# Fitting a helical minibinder to a DUF721 domain

The target, a DUF721 domain-containing protein from an Elusimicrobiota bacterium, poses a problem of mixed chemistry. Its site is rich in phenylalanine, leucine and isoleucine, but also holds charged and polar groups. A binder has to cover the oily surfaces without cutting polar atoms off from water and leaving them unpaired.

The structures and binding outcomes here are all predictions, with no measurements behind them.

Target sequence: MINLLHTFFSKSTFLMKDFVKSADVLKKIFYNLGISENLTKLYFIWEEVVGPKLAKKIQLCGVKKDVLLVTVETPAHHHYLKLHKKDWLEKINKMCSKESEVVYNDIKVIRL

Starting binder, 80 residues: DEDEEEEDELEEILRAYYQMYSYLRRLLRILLDYIRRAKRSGSASDAAKLAQAEAAARVLRREMAEVARAYDEVARRARQ

Structure prediction before any mutation:
């Protein structure tokens, strides 16, 4: 994630050099919160695959091995997830294959 | 043509700022979702992490405001 920010600054002629220092601080804080760069990329992929509105209702919370962990707002959203699980996994894996060797095999609903 | 080259450069810069703002907004959403879940759980052991997350959210909002101001400045030049 932070690497993508540096790419944008490079293309835009170094207009915000002080942001690089803030990006390093943000990277360290995210790491301390357990929000890795890989997990951040996965959050973006999730939103792209399911759509920004639905991602607020079926929220990606993390990963355990090859299983995506999500929360659902209502039983209807849980049912919707079951209907689309295969399609969503295929799209997620297609987008992840460019950056990772992990193949996700399931999406599991958890409670926080 | 110098005018066309400058307009193309300004347009490229505007696109980069727009993409940057969009990514910062997504990062802020991830962090706000984390904060919401942490407050809901009520775990005392997470108090320090919650404070860090809220500090990070303030940093993100500040950076987004700086990008928006930079976008507006470049957009103003592009209209001239």
């Amino acid at each position: 994630m932070i690497n993508l920010l540096h790419t944008f600054f490079s293309k835009s002629t170094f207009l915000m050099k002080d942001f690089v220092k803030s990006a390093d601080v943000l990277k360290k804080i995210f790491y301390n919160l357990g929000i890795s760069e890989n997990l951040t990329k996965l959050y973006f992929i999730w939103e792209e695959v399911v759509g920004p509105k639905l991602a607020k209702k079926i929220q990606l919370c993390g990963v355990k091995k090859d299983v995506l962990l999500v929360t659902v707002e209502t039983p209807a959203h849980h049912h919707y997830l079951k209907l689309h699980k295969k399609d969503w996994l295929e799209k997620i894996n297609k987008m992840c294959s460019k950056e990772s060797e992990v193949v996700y095999n399931d999406i599991k609903v958890i409670r926080l | 043509d110098e005018d066309e080259e400058e307009e193309d450069e300004l347009e490229e810069i505007l696109r980069a700022y727009y993409q940057m703002y969009s990514y910062l907004r997504r990062l802020l959403r991830i962090l706000l979702d984390y904060i919401r879940r942490a407050k809901r759980s009520g775990s005392a052991s997470d108090a320090a992490k919650l404070a860090q997350a809220e500090a990070a959210a303030r940093v993100l909002r500040r950076e987004m405001a700086e990008v928006a101001r930079a976008y507006d400045e470049v957009a103003r030049r592009a209209r001239q």

The binder meets the target with two helices. Each step mutates the parent, meaning the best design so far, and is judged against it. Mutated positions always belong to the binder, and target residues are marked as such.

## Helix 1 and the target's nonpolar face

Problem 1. What follows from changing Y to A at position 17 and Y to I at position 23?

Solution. The predicted effect is about neutral, and the parent stays. In helix 1, Y17 rests on target L15, which the small A17 only grazes. Y23 lies against target F44, whereas I23 meets target L5. Neither ring appears essential in this parent, perhaps because the new nonpolar contact offsets the losses.

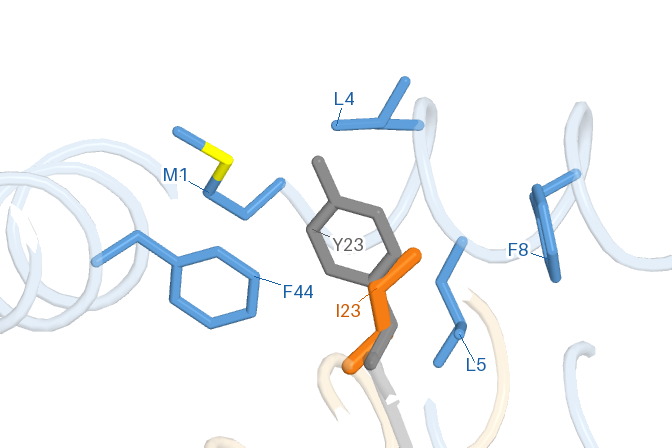
Y to I at position 23, with the old side chain in gray, the new one in orange, and target M1, L4, L5, F8 and F44 in blue. In every panel, a dashed line is a polar contact in that particular model; the text goes by what most predictions agree on, which may be fewer bonds.

Problem 2. How does the design fare with Y to Q at position 34 and Q to K at position 52?

Solution. The pair is computed to be unfavorable and is dropped. In the parent, Y34 of helix 1 covers target L33, while Q52 of helix 2 skims target I29, N32 and L33. The variant cannot be placed reliably, so its contacts are unknown. Replacing a ring with a polar amide beside leucine is a plausible cost, though the added charge may also matter.

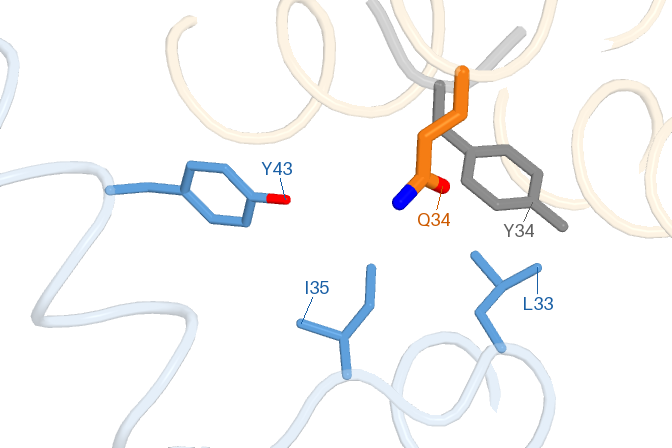
Y to Q at position 34, with target L33, I35 and Y43.

Problem 3. What is the effect of L to Q at position 27 with R to W at position 62?

Solution. The predicted effect is negative, so the parent stands. L27 sits among target M1, F30 and F44, while R62 in helix 2 has no lasting partner. No dependable complex emerges for the variant. The likelier culprit is Q27, since burying an amide among nonpolar groups leaves its hydrogen bonds unsatisfied.

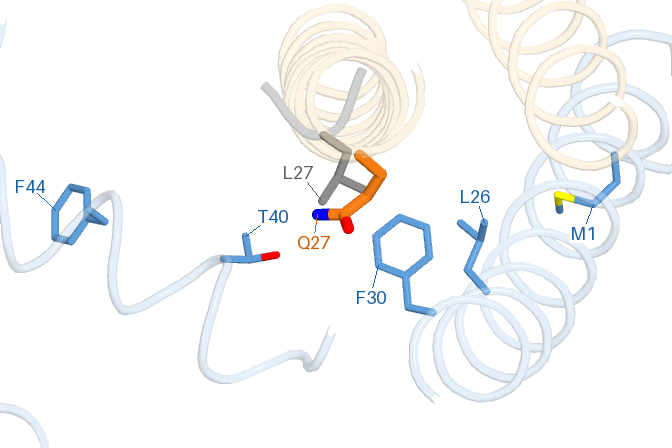
L to Q at position 27, with target M1, L26, F30 and F44.

## Helix 2 along the target helix

Problem 4. What happens with R to Q at position 29 and E to G at position 63?

Solution. This step is computed to be unfavorable and is not kept. The parent's R29 forms a salt bridge from helix 1 to target E47, and E63 hydrogen-bonds to target S22. The variant's placement is uncertain. Glutamine lacks the charge for that bridge, and glycine removes a side chain and may loosen helix 2, but the two effects cannot be separated.

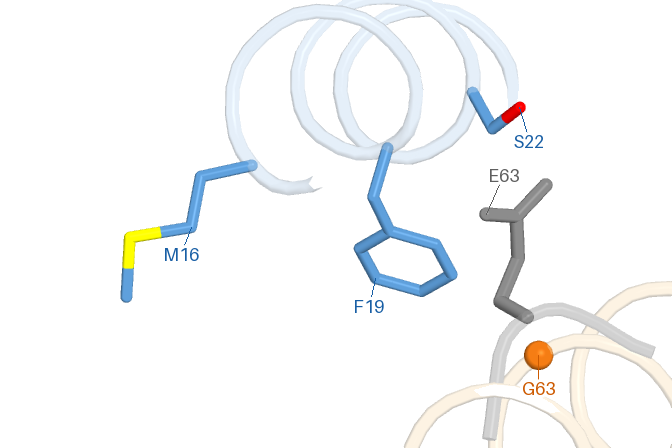
E to G at position 63, with target M16, F19 and S22.

Problem 5. How do A to M at position 56 and E to H at position 63 affect the design?

Solution. Their predicted effect is negative, and both are discarded. A56 fits against target I29, and E63 supplies the hydrogen bond to target S22. With no trustworthy model of the new contacts, the explanation is tentative: methionine may crowd the space between the helices, or histidine may fit poorly where glutamate sits.

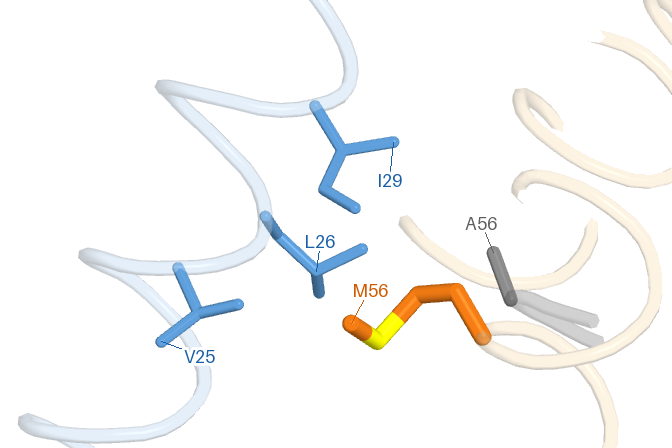
A to M at position 56, with target V25, L26 and I29.

Problem 6. What comes of A to R at position 53 and L to V at position 60?

Solution. The combination is computed to be unfavorable, leaving the parent in place. A53 touches target L33, and L60 touches target L26. The variant settles into no clear arrangement. Arginine may be too long and charged for the first contact, while valine has less reach than leucine and suits a helix less well.

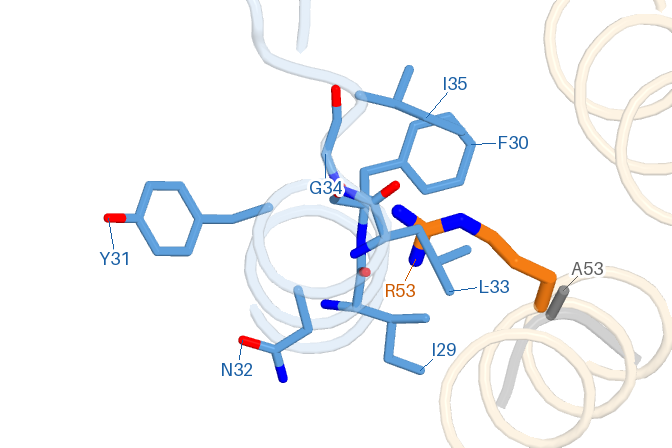
A to R at position 53, overlaid on the parent's pose, with target I29 through I35.

Problem 7. What results from K to L at position 49 and A to L at position 53?

Solution. The predicted effect is negative, and neither mutation is retained. K49 and A53 both lean on target L33, but where the new leucines would sit is unresolved. Arginine and leucine at position 53 both appear in losing pairs, which suggests limited room without proving it.

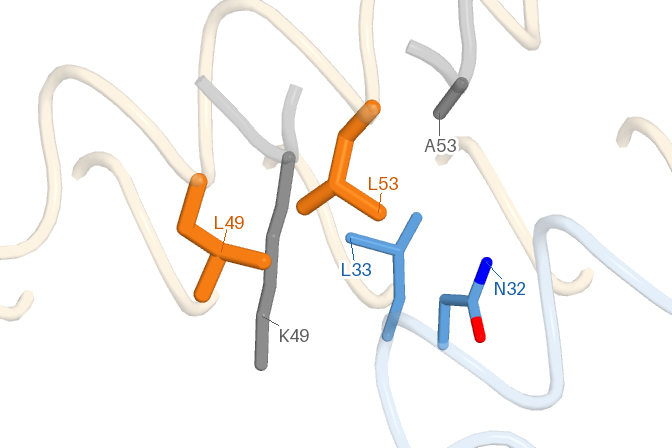
K to L at position 49 and A to L at position 53, with target N32 and L33.

Problem 8. What do K to Q at position 49 and V to A at position 67 do?

Solution. They are computed to be unfavorable, so the starting design remains the parent. K49 lies along target L33, while V67 has no regular target contact. The variant's binding geometry is unclear. Lysine's long carbon stem and charged tip may suit this edge better than glutamine or leucine, although neither replacement is tested alone.

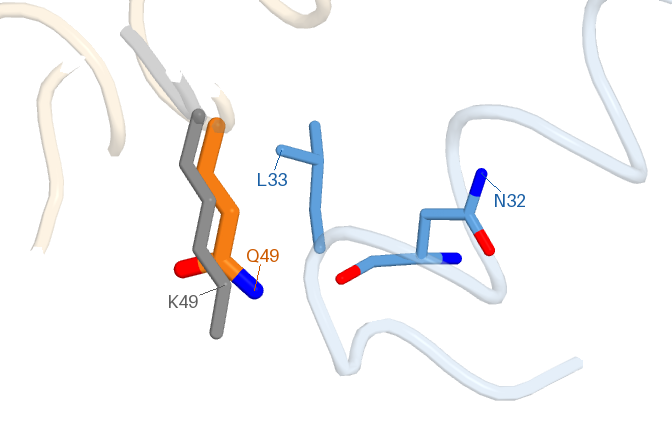
K to Q at position 49, overlaid on the parent's pose, with target N32 and L33.

## Helix 1 beside the target's strand and loops

Problem 9. What is the effect of D to I at position 33 alone?

Solution. The predicted effect is positive, and the variant becomes the parent. D33 only brushes target Q59, whereas I33 nestles against target C61 in the strand. Elsewhere, M20 gains target M16, Y23 gains target I2, and R25 forms a salt bridge with target E47. This mutation earns the credit by itself, probably because a nonpolar side chain is easier to bury beside cysteine than a carboxylate.

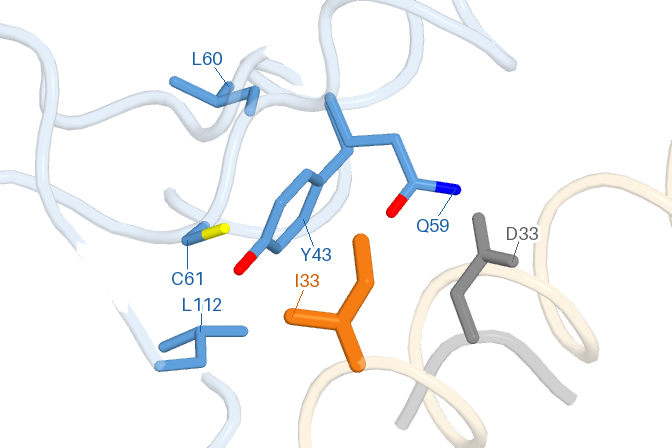
D to I at position 33, with target Y43, Q59, L60, C61 and L112.

Problem 10. How does this parent respond to I to L at position 13 and Y to W at position 34?

Solution. The pair is computed to be favorable and is carried forward. L13 reaches target F8, where I13 has no consistent contact. W34 keeps tyrosine's contacts with target L33 and I35 and adds a hydrogen bond to the backbone of target L33. R29 also gains target K56, while contacts with target I2, F9 and M16 fall away. Tryptophan plausibly helps by combining a broad ring with an NH donor, but L13 may share the credit.

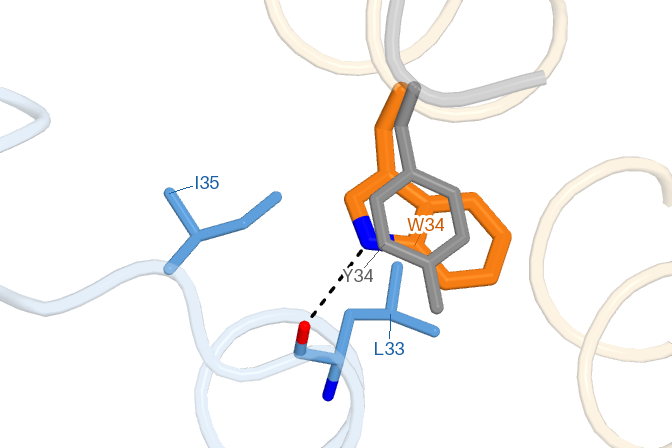
Y to W at position 34, with target L33 and I35.

## The center of the interface and its flanks

Problem 11. What follows from L to F at position 24 and L to P at position 27?

Solution. The predicted effect is negative, and the parent is kept. L24 contacts target F19, and F24 extends this to target S22 and L26. P27 keeps leucine's contact with target F30 but trades target F44 for L26. Y23 also loses target F44, R26 loses its salt bridge to target E48, and E66 approaches the like-charged target D18. Proline, which lacks a backbone NH, may distort helix 1 and so disturb its neighbors.

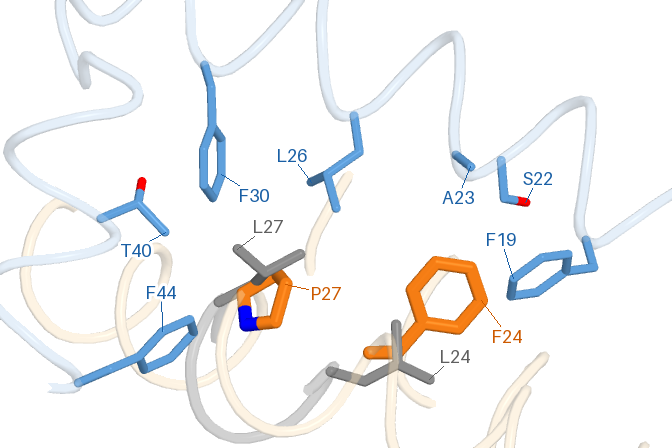
L to F at position 24 and L to P at position 27, with target F19, S22, L26, F30 and F44.

Problem 12. What happens with R to D at position 29 and E to M at position 63?

Solution. The step is computed to be favorable and supplies the new parent. M63 gives up glutamate's hydrogen bond to target S22 and tucks against target F19, S22, A23 and L26. D29 loses arginine's contact with target K56 and replaces the salt bridge to target E47 with a nearby like charge. The binder shifts: Q52 hydrogen-bonds to target N32, V59 meets target S22 and L26, and I30 leaves target F30 and F44. The new packing presumably outweighs the repulsion, so the result does not show that D29 itself helps.

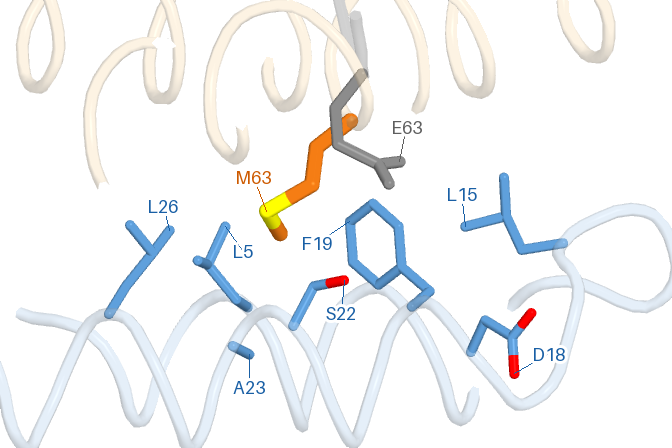
E to M at position 63, with target F19, S22, A23 and L26.

Problem 13. How does the design fare with I to Y at position 33 and R to L at position 36?

Solution. The predicted effect is negative, and the pair is set aside. Y33 keeps isoleucine's contacts with target Q59 and C61 and adds target L112. L36 loses arginine's hydrogen bond to target Q59 and finds no replacement. The bridge from R25 to target E47 also disappears. These polar losses may cost more than is gained, even with fresh contacts at target F8 and F14.

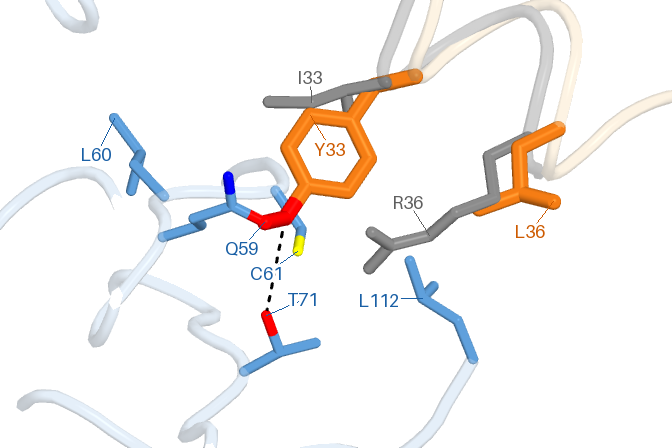
I to Y at position 33 and R to L at position 36, with target Q59, C61 and L112.

Problem 14. What comes of A to G at position 56 and R to D at position 62?

Solution. The predicted effect is positive, and both mutations join the parent. A56 presses on target I29, while G56 only skims target L26 and I29. Neither R62 nor D62 engages the target steadily, so the local contacts do not explain the gain. In helix 1, Y23 gains target F8 and a hydrogen bond to the backbone of target I2, and I30 regains target F44. The binder may be seated a little differently.

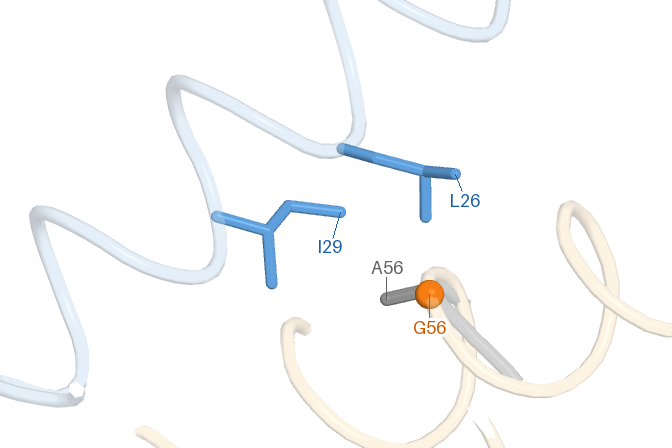
A to G at position 56, with target L26 and I29.

Problem 15. What results from L to M at position 13 and R to Y at position 37?

Solution. The pair is computed to be unfavorable and is left behind. L13 now touches target F14, as does M13. R37 contacts target C61 and L112 and hydrogen-bonds to the backbone of the former, while Y37 keeps only target L112. R26 loses its bridge to target E48, and W34 and K49 lose their bonds to the target backbone. This pattern points toward position 37 without isolating it.

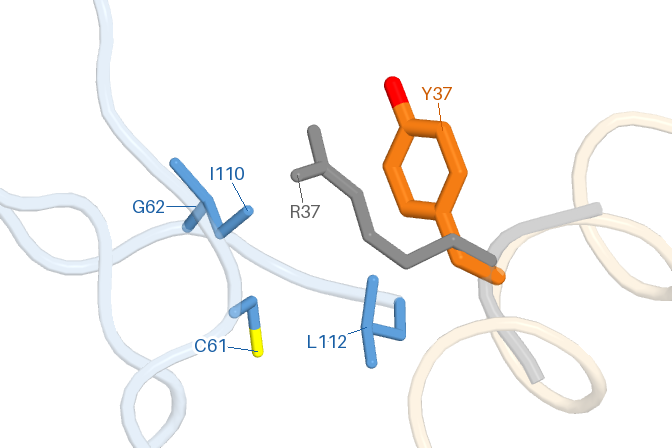
R to Y at position 37, with target C61, G62, I110 and L112.

Problem 16. What do A to Q at position 16 and L to Q at position 24 do?

Solution. They are computed to be roughly neutral, and the parent is unchanged. A16 grazes target F8, and Q16 grazes target F8 and K11. L24 now rests on target L5, whereas Q24 only brushes target L5, F9 and F19. New contacts from M20 and M63 to target F9, and from E66 to target F19, may balance losses at target F8, A23 and N32.

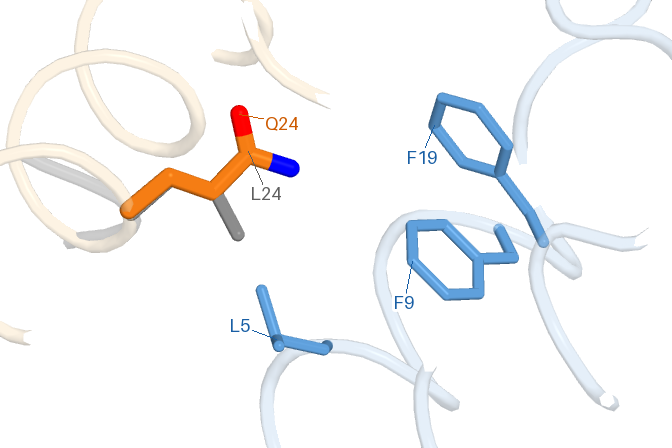
L to Q at position 24, with target L5, F9 and F19.

## The whole interface

The overall best design comes from step 14 and carries L13, D29, I33, W34, G56, D62 and M63. Its predicted improvement over the start is large, and its interface is modelled with confidence.

Final sequence: DEDEEEEDELEELLRAYYQMYSYLRRLLDILLIWIRRAKRSGSASDAAKLAQAEAGARVLRDMMAEVARAYDEVARRARQ

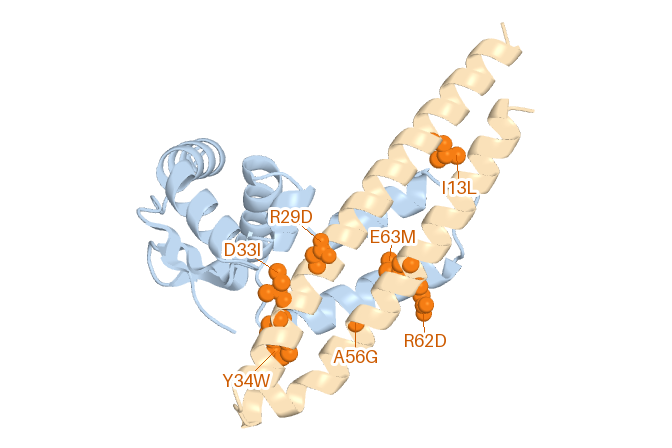
The final complex, with the target in pale blue, the binder in pale orange, and side chains that differ from the start as orange spheres.

## What this target wants from a binder

The predictions favor a broad nonpolar face. On helix 1, M20, L27, I30 and L31 cover the target's phenylalanines. The clearest single lesson is isoleucine over aspartate at position 33, beside target C61. Evidence from paired mutations supports tryptophan at position 34, against target L33 and I35, and methionine at position 63, against target F19 and L26. Helix 2 also uses V59 and L60 to cover target L26, and appears to prefer small residues at positions 53 and 56.

Around this face, the predictions favor keeping polar partners: R25 and R26 by the acidic patch of target E47 and E48, R36 and R37 by the target strand, and K49 by the backbone of target N32. Positions 16, 17, 23 and 24 tolerate some substitution. With the caution that paired mutations share the blame, the predictions argue against glutamine or proline at position 27, glutamine at position 34, bulk at positions 53 and 56, and removing the arginines that hydrogen-bond to the strand.